# Interface mutations in a minibinder against a bacterial GNAT-family acetyltransferase

Target, a bacterial acetyltransferase of the GNAT family: MEIIKIDELQLTDAIELIWSTFLQFEAPDYSKEGIQSFKDFINDKKILKTLEFWGAYDNNELKGVVATNDNRKRICCFFVKAQYHRQGIGRRLWEYLLENSLSKIITVNSSPYAVCVYHKFGFTDLDTEQVSDGIRYTAMKYER

Starting minibinder: QKLEDAVALQIEEVNPKNFGLSEDYKHYMLIYYDENDKVIEVKPIYSKDPEEIKELIEKIKKQ

Computed backbone of the complex, before any changes:
């Protein structure tokens, strides 16, 4: 398994993975407005150009993706295909981000589904769960 | 929450490979909403037969 920076030619596969996995695991905690906002976000070419994407590949198959902005200080998307959960792919992607970020603090607005995973990575909550525009999230940080 | 409370349905086509299915499948995620635009359920439907999926989607829209 290799962690590879995803270029423009491979971005479609990453976006399809993100969208499919979001619908499966996170959409149940969203409103209609929230789902549309996420859909617009992942289809906005201007926004996507501001992000960096890394993929976990095995046998030429993309199995998981992490996307960041703000010079690798903030996680925007972090998804692993359901059939590959509990195989360390998420931890490998997280460790790769840590190795390649200069920031002492990394943040995320976590869905309810992902909060426990980020806790296992060493993130702590910045606040209690919030609801904004039909989106439930917990702001979290990792500090080294 | 129960599908009986659903007042709206959103249908999103997804790449079947992200679910371990071959590219021969048509695969959709059905998003059911209540009257307050809250998601009640997200259900997959898929088939190798595009006409079967088309008929199923039309049947669901008429409920």
């Amino acid at each position: 398994m290799e962690i590879i920076k995803i270029d423009e030619l491979q971005l479609t596969d990453a976006i399809e993975l993100i969208w499919s996995t979001f619908l499966q695991f996170e959409a149940p905690d969203y409103s209609k407005e929230g789902i549309q906002s996420f859909k617009d976000f992942i289809n906005d070419k201007k926004i996507l150009k501001t992000l960096e994407f890394w993929g976990a590949y095995d046998n030429n198959e993309l199995k998981g993706v992490v996307a960041t902005n703000d010079n690798r200080k903030r996680i925007c998307c972090f998804f692993v295909k359901a059939q590959y959960h509990r195989q360390g792919i998420g931890r490998r992607l997280w460790e790769y981000l840590l190795e390649n970020s200069l920031s002492k603090i990394i943040t995320v607005n976590s869905s309810p589904y992902a909060v426990c995973v980020y806790h296992k990575f060493g993130f702590t909550d910045l606040d209690t769960e919030q609801v904004s525009d039909g989106i439930r999230y917990t702001a979290m940080k990792y500090e080294r | 929450q129960k599908l009986e409370d659903a007042v709206a349905l959103q249908i999103e086509e997804v790449n079947p490979k992200n679910f371990g299915l071959s590219e021969d499948y048509k695969h959709y995620m059905l998003i059911y909403y209540d009257e307050n635009d809250k998601v009640i359920e997200v259900k997959p439907i898929y088939s190798k037969d595009p006409e079967e999926i088309k008929e199923l989607i039309e049947k669901i829209k008429k409920q």

All structures and outcomes here come from comparing computed models of the complex, not from measurement.

## Binder loops and the end of the first strand

When E35K is put into the starting binder, predicted affinity for the target rises. Neither Glu35 nor Lys35 makes lasting contact with the target from this loop, so the contacts do not explain the gain. The charge reversal may act at longer range, and it is carried forward.

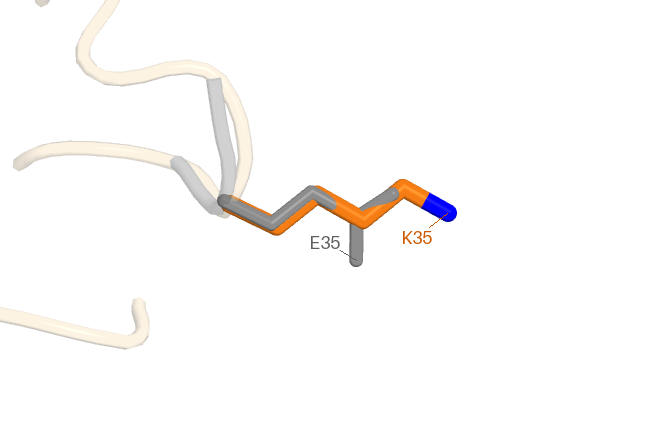
The binder mutation E35K, with the old side chain gray and the new one orange; target residues, blue in close-ups, are too distant to appear. Only one of the repeated predictions is pictured each time, with dashes for its possible hydrogen bonds; only those that persist from model to model count as bonds in the text.

Modeling suggests that, with E13R and V14L added, the binder gains affinity. In the first strand, Glu13 grazes target Trp19, whereas Arg13 has no stable partner. In the following loop, Leu14 packs against target Ser20 and Leu23, which the shorter valine only brushes, although binder Ile31 loses its packing against target Ile35. Either the added reach or the charge change could help, and both mutations join E35K in the best design so far.

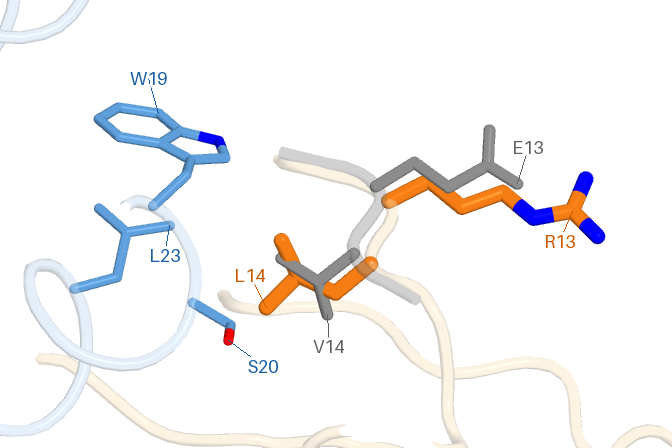
V14L and E13R beside target Trp19, Ser20 and Leu23.

What K17E does to predicted binding is weaken it sharply. In the best design so far, loop residue Lys17 forms a salt bridge with target Asp13 and a backbone hydrogen bond to target Gln83. The variant cannot be placed reliably on the target, plausibly because glutamate turns attraction to Asp13 into repulsion. Lys17 stays.

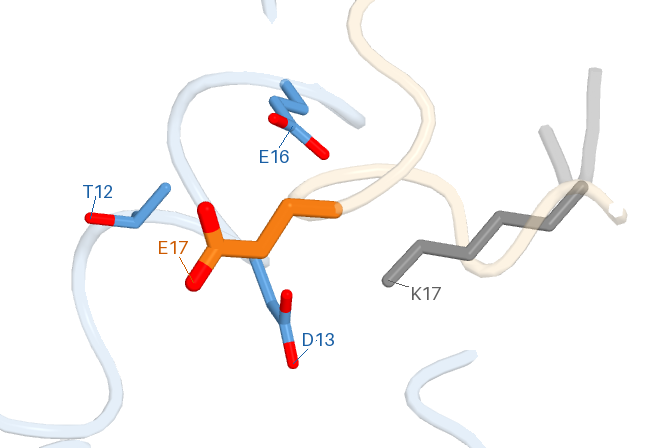
K17E overlaid on the earlier pose, with target Thr12, Asp13 and Glu16.

When L14F, N15R, I31V and V39I enter the binder together, predicted affinity falls steeply. Beforehand, Leu14 lies against target Ser20 and Leu23, Asn15 hydrogen-bonds to target Glu16, Ile31 skims target Leu23 and Ile35, and Val39 rests on target Pro28. The three enlarged loop side chains may crowd the interface, but no dependable pose emerges to show this, and none of the mutations is kept.

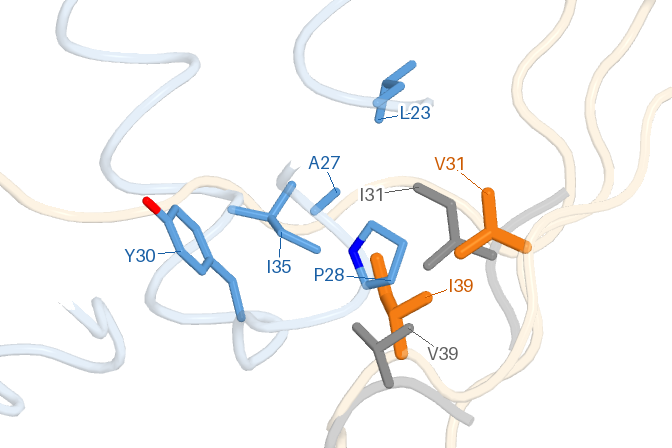
V39I and I31V near target Leu23, Ala27, Pro28, Tyr30 and Ile35.

## The binder's first strand, helix and loops

Modeling suggests that, upon R13E and K59R, the binder loses affinity. Neither strand position 13 nor helix position 59 holds a steady contact before or after, leaving the loss without a direct explanation. K59R conserves charge, which makes the return of glutamate the likelier cause, though this variant does not isolate it. Both are dropped.

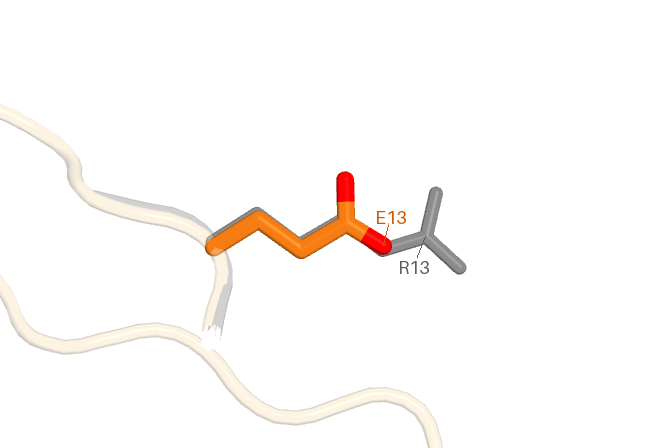
R13E in the binder, with no target residue near enough to draw.

The combined effect of Q10F, E12R, G20S and D37M is to weaken predicted binding greatly. Binder Glu12 packs against target Trp19 and Leu23 and pairs with target Lys39, while Asp37 sits against target Lys32 and shares a backbone hydrogen bond with it. Gln10 and Gly20 only graze target Ile35 and Gln83, respectively. Arg12 would probably repel Lys39, but the variant's placement is uncertain and any of the four mutations could contribute. It is discarded.

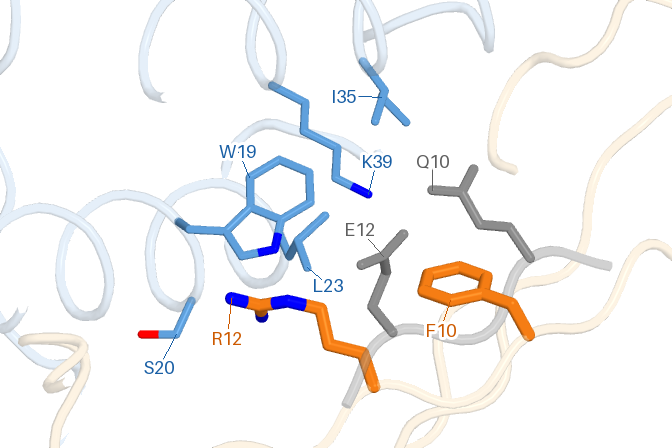
E12R and Q10F overlaid on the earlier pose, with target Trp19, Ser20, Leu23, Ile35 and Lys39.

When L14V and K59R are introduced, predicted affinity falls. Valine only brushes target Ser20 and Leu23 where leucine packs against them, while binder Ile31 regains its packing against target Ile35. That trade may be unfavorable, but a cost from Arg59, which has no lasting target contact, cannot be excluded. The best design so far is unchanged.

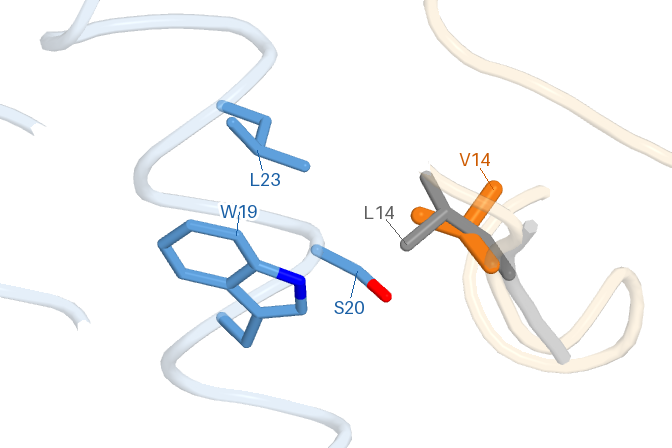
L14V beside target Trp19, Ser20 and Leu23.

## The loop facing target Asp13 to Gln24 and the binder's strands

Modeling suggests that, upon K17Y, the binder loses much of its affinity. The salt bridge to target Asp13 and the backbone hydrogen bond to target Gln83 disappear, and Tyr17 leans on target Glu61 instead. Binder Ile31 also gains packing against target Ile35. Together with K17E, this implies that positive charge matters here and that the new packing cannot replace it, so Lys17 is retained.

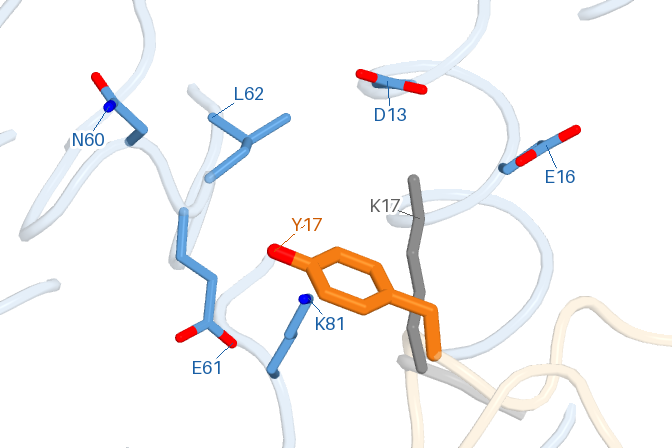
K17Y among target Asp13, Glu16, Asn60, Glu61, Leu62 and Lys81.

What Q10M, N18L, F19L and I31R do to predicted binding is weaken it severely. In the best design so far, Asn18 rests against target Lys81, Phe19 covers target Ser20 and Gln24, and Gln10 and Ile31 lie at the fringe of target Ile35. Arg31 would bring a charge close to the nonpolar Leu23 and Ile35 of the target, which is one possible cause. The variant has no trustworthy pose and is set aside.

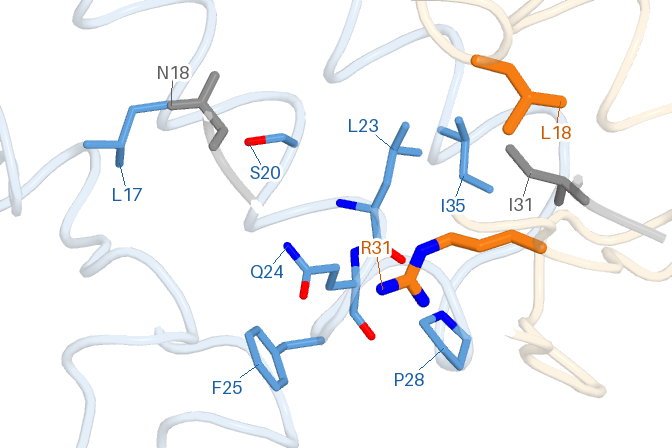
N18L and I31R overlaid on the earlier pose, with target Leu17, Ser20, Leu23, Gln24, Phe25, Pro28 and Ile35.

When E12D and F19Y are put into the binder, predicted affinity drops sharply, and the bound arrangement becomes uncertain. Aspartate keeps the charge of Glu12 but is one methylene shorter, perhaps too short to lie along target Trp19 and Leu23 and still reach Lys39. Tyrosine adds a hydroxyl to the ring that meets target Ser20 and Gln24. The two effects cannot be separated, and neither mutation is kept.

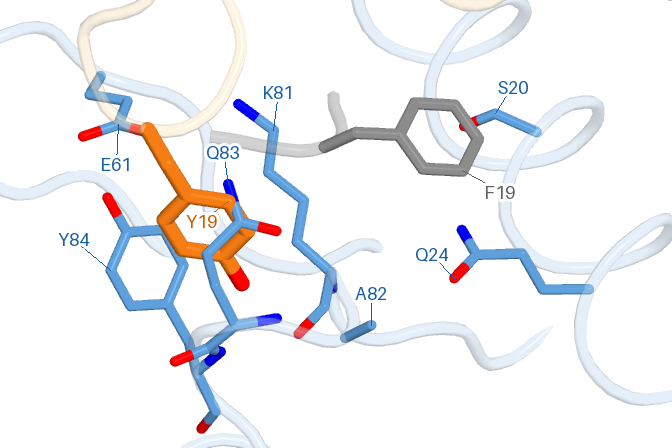
F19Y overlaid on the earlier pose, with target Ser20, Gln24, Glu61, Lys81, Ala82, Gln83 and Tyr84.

Modeling suggests that, with Q10E, R13E, L14V and V42I, the binder suffers a large loss of affinity. The mutations make the first strand more negative, shorten the side chain facing target Ser20 and Leu23, and enlarge the third-strand valine that sits on target Pro28. Without a reliable pose, the loss cannot be traced to any one of them, and the variant is rejected.

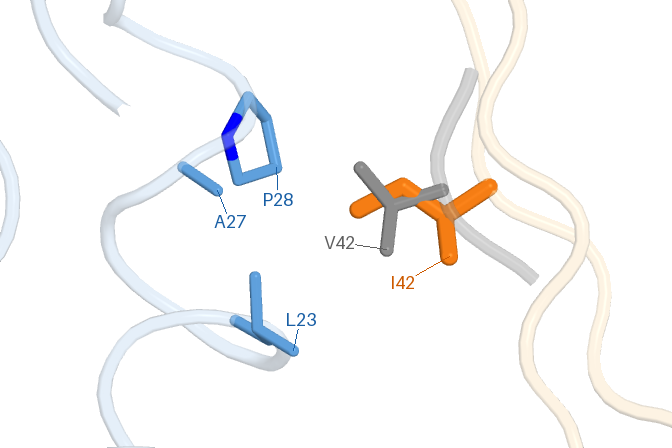
V42I overlaid on the earlier pose, with target Leu23, Ala27 and Pro28.

The joint effect of L14V, F19Y, K38N and E52L is to weaken predicted binding greatly. Binder Leu14 and Phe19 both pack around target Ser20 beforehand, whereas Lys38 and Glu52 have no steady target partner. This is the second variant containing F19Y that cannot be placed with confidence, which casts suspicion on the added hydroxyl without isolating it. Nothing is carried forward.

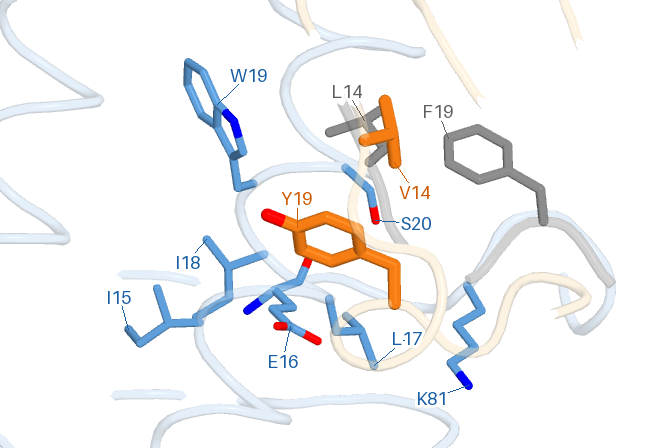
F19Y and L14V overlaid on the earlier pose, with target Ile15 through Ser20 and Lys81.

## Contacts around target Pro28, Lys32 and Lys39

When D37L and V39Y enter the binder, predicted affinity falls steeply. In this loop, Asp37 packs against target Lys32 and bonds to it backbone to backbone, while Val39 meets target Pro28. Leucine could make the same backbone bond in principle, but it may reshape the loop, and tyrosine may be too large for the site. No dependable pose results, and both mutations are dropped.

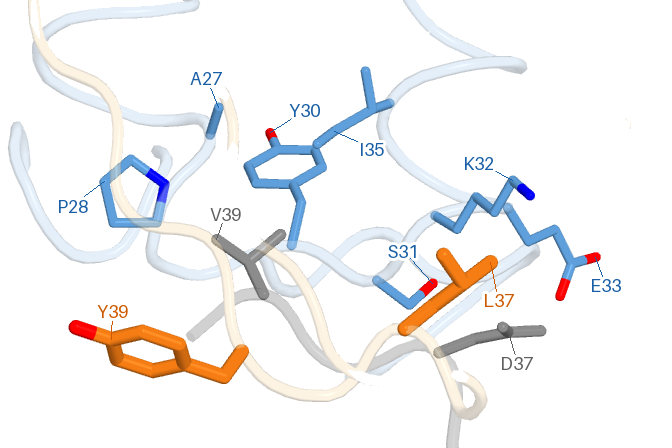
D37L and V39Y overlaid on the earlier pose, with target Ala27, Pro28, Tyr30 through Glu33, and Ile35.

Modeling suggests that, upon E12R and N15L, the binder loses much of its affinity, along with any well-defined placement. Arginine would face target Lys39 with a like charge, and the leucine side chain cannot reproduce the hydrogen bond from Asn15 to target Glu16. Either loss of polar pairing could account for the result, so Glu12 and Asn15 stay.

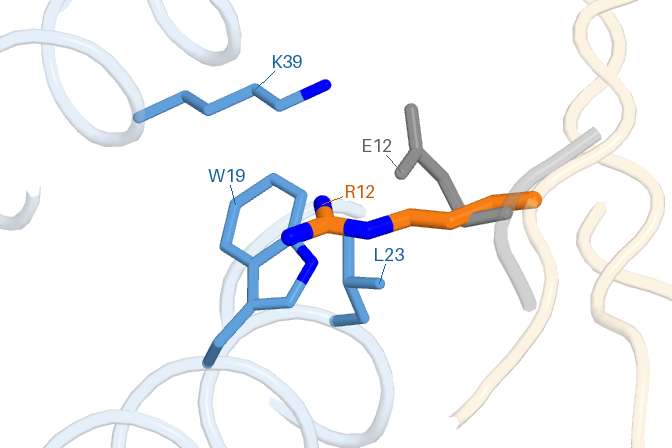
E12R overlaid on the earlier pose, with target Trp19, Leu23 and Lys39.

What V39I alone does to predicted binding is weaken it sharply. Val39 packs only against target Pro28, whereas Ile39 also reaches target Ala27 and Ile35. However, binder Tyr33 loses its own packing against Ile35. The extra carbon may disturb a close fit, so that broader contact from one residue comes at a neighbor's expense. Val39 is retained.

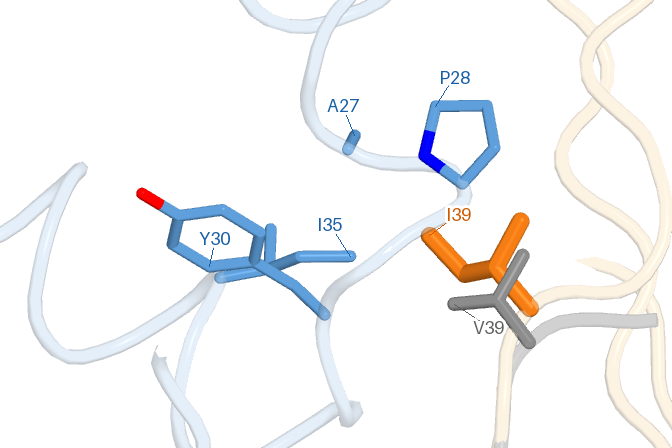
V39I beside target Ala27, Pro28, Tyr30 and Ile35.

When E12Q and K17D are introduced, predicted affinity falls heavily. Glutamine keeps the length of Glu12 but lacks the charge that pairs with target Lys39, and Asp17 would confront target Asp13 with another acid. Losing these salt bridges is a plausible reason that the variant finds no reliable pose, though their shares are unknown. It is discarded.

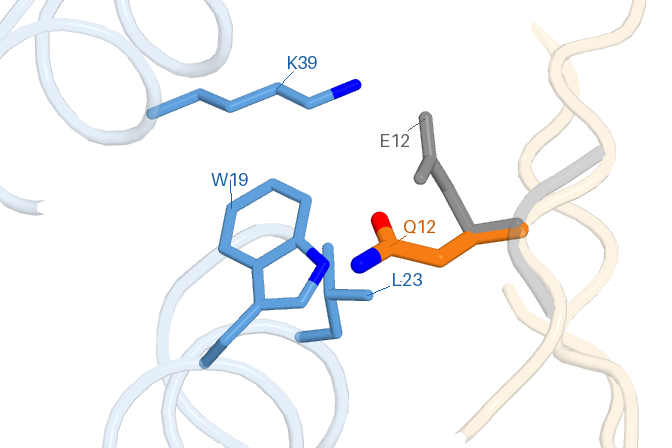
E12Q overlaid on the earlier pose, with target Trp19, Leu23 and Lys39.

## The binder's outer surface and the loop over target Ser20

Modeling suggests that, with L14V, P44Q, E55K and K59R, the binder gains affinity. Val14 only grazes target Trp19, Ser20 and Leu23, while binder Asn18 gains packing against target Leu17. Position 44 in the third strand and positions 55 and 59 in the helix make no lasting target contact before or after.

Because L14V with K59R is unfavorable on its own, the gain points to P44Q, E55K or both, perhaps through a more regular strand or a more positive surface. All four mutations pass into the best design so far.

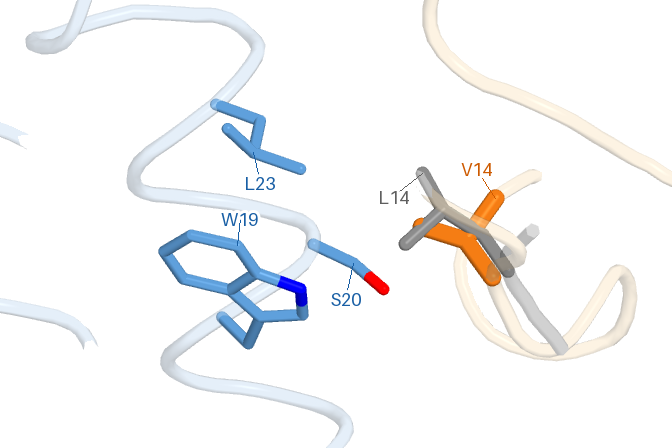
L14V with target Trp19, Ser20 and Leu23.

What N18R and V39T do to predicted binding is weaken it greatly. Asn18 nestles among target Leu17, Ser20 and Lys81, hydrogen-bonding to Lys81 and the backbone of target Glu16. Arg18 keeps the Ser20 contact but exchanges the rest for packing and salt bridges with target Asp13 and Glu16. Thr39 still meets target Pro28 and adds a hydrogen bond to the backbone of target Tyr30. The new bonds may not repay the loss of the asparagine's network or the cost of burying a hydroxyl. Neither mutation is kept.

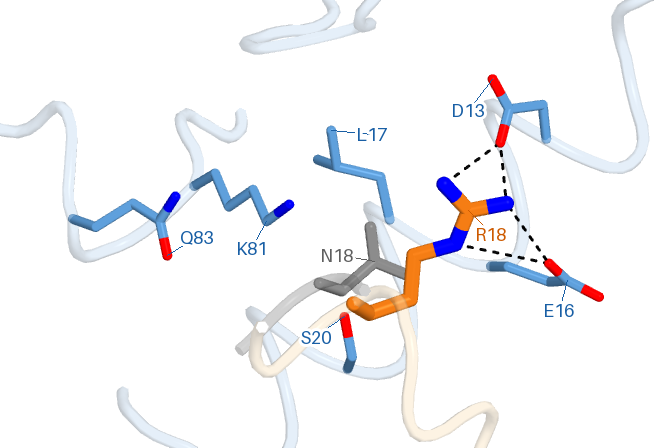
N18R among target Asp13, Glu16, Leu17, Ser20, Lys81 and Gln83.

When F19S is put into the binder, predicted affinity roughly holds. Phe19 packs against target Ser20 and Gln24, whereas serine only skims these residues and target Gln83. Binder Met29 also loses its packing against Gln24, but Val14 settles onto Ser20, which may compensate. The aromatic ring appears dispensable in this background, although the mutation brings no clear gain and is not adopted.

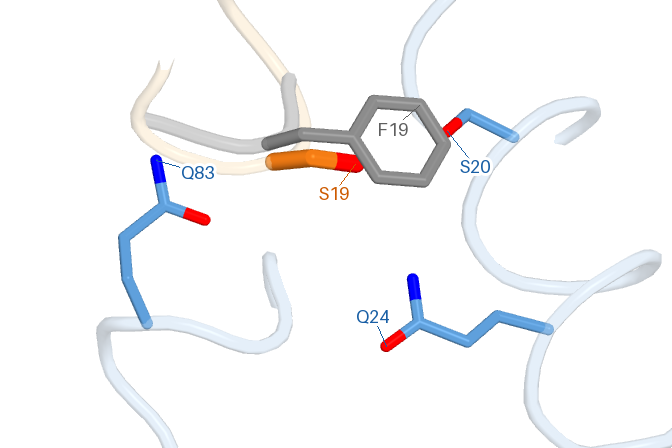
F19S beside target Ser20, Gln24 and Gln83.

## The complete interface

The best design overall has this sequence: QKLEDAVALQIERVNPKNFGLSEDYKHYMLIYYDKNDKVIEVKQIYSKDPEEIKKLIERIKKQ

It carries E13R, E35K, P44Q, E55K and K59R, with position 14 back at valine, and is predicted to bind far better than the starting design. None of the five changed residues contacts the target steadily, so the improvement appears to be indirect.

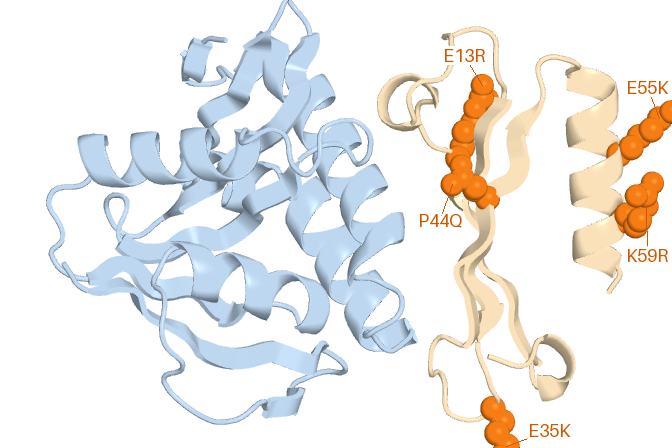
The final complex, with the target pale blue, the binder pale orange and the side chains that differ from the start as orange spheres.

The predictions favor a binder with matched charges at the interface: lysine at position 17 for target Asp13, and glutamate at position 12 to lie along target Trp19 and Leu23 and pair with Lys39. Single mutations support the former, while the latter rests on combined variants. Combined variants also favor keeping the small amides of Asn15 and Asn18 near target Glu16, and Asp37 against target Lys32.

Nonpolar packing comes from binder Met29 on target Leu23 and Gln24, Tyr33 on target Lys32 and Ile35, and the compact Val39 and Val42 on target Pro28, although no variant tests Met29 or Tyr33. Position 14 can be valine or leucine depending on the background, and position 19 accepts phenylalanine or serine. Away from the main contacts, every improved variant replaces a glutamate with lysine or arginine, suggesting a preference for a less negative binder.

The predictions disfavor removing the positive charge at position 17 and enlarging Val39 even slightly. With less certainty, they also disfavor shortening, neutralizing or reversing Glu12, replacing either interface asparagine, and placing tyrosine at position 19.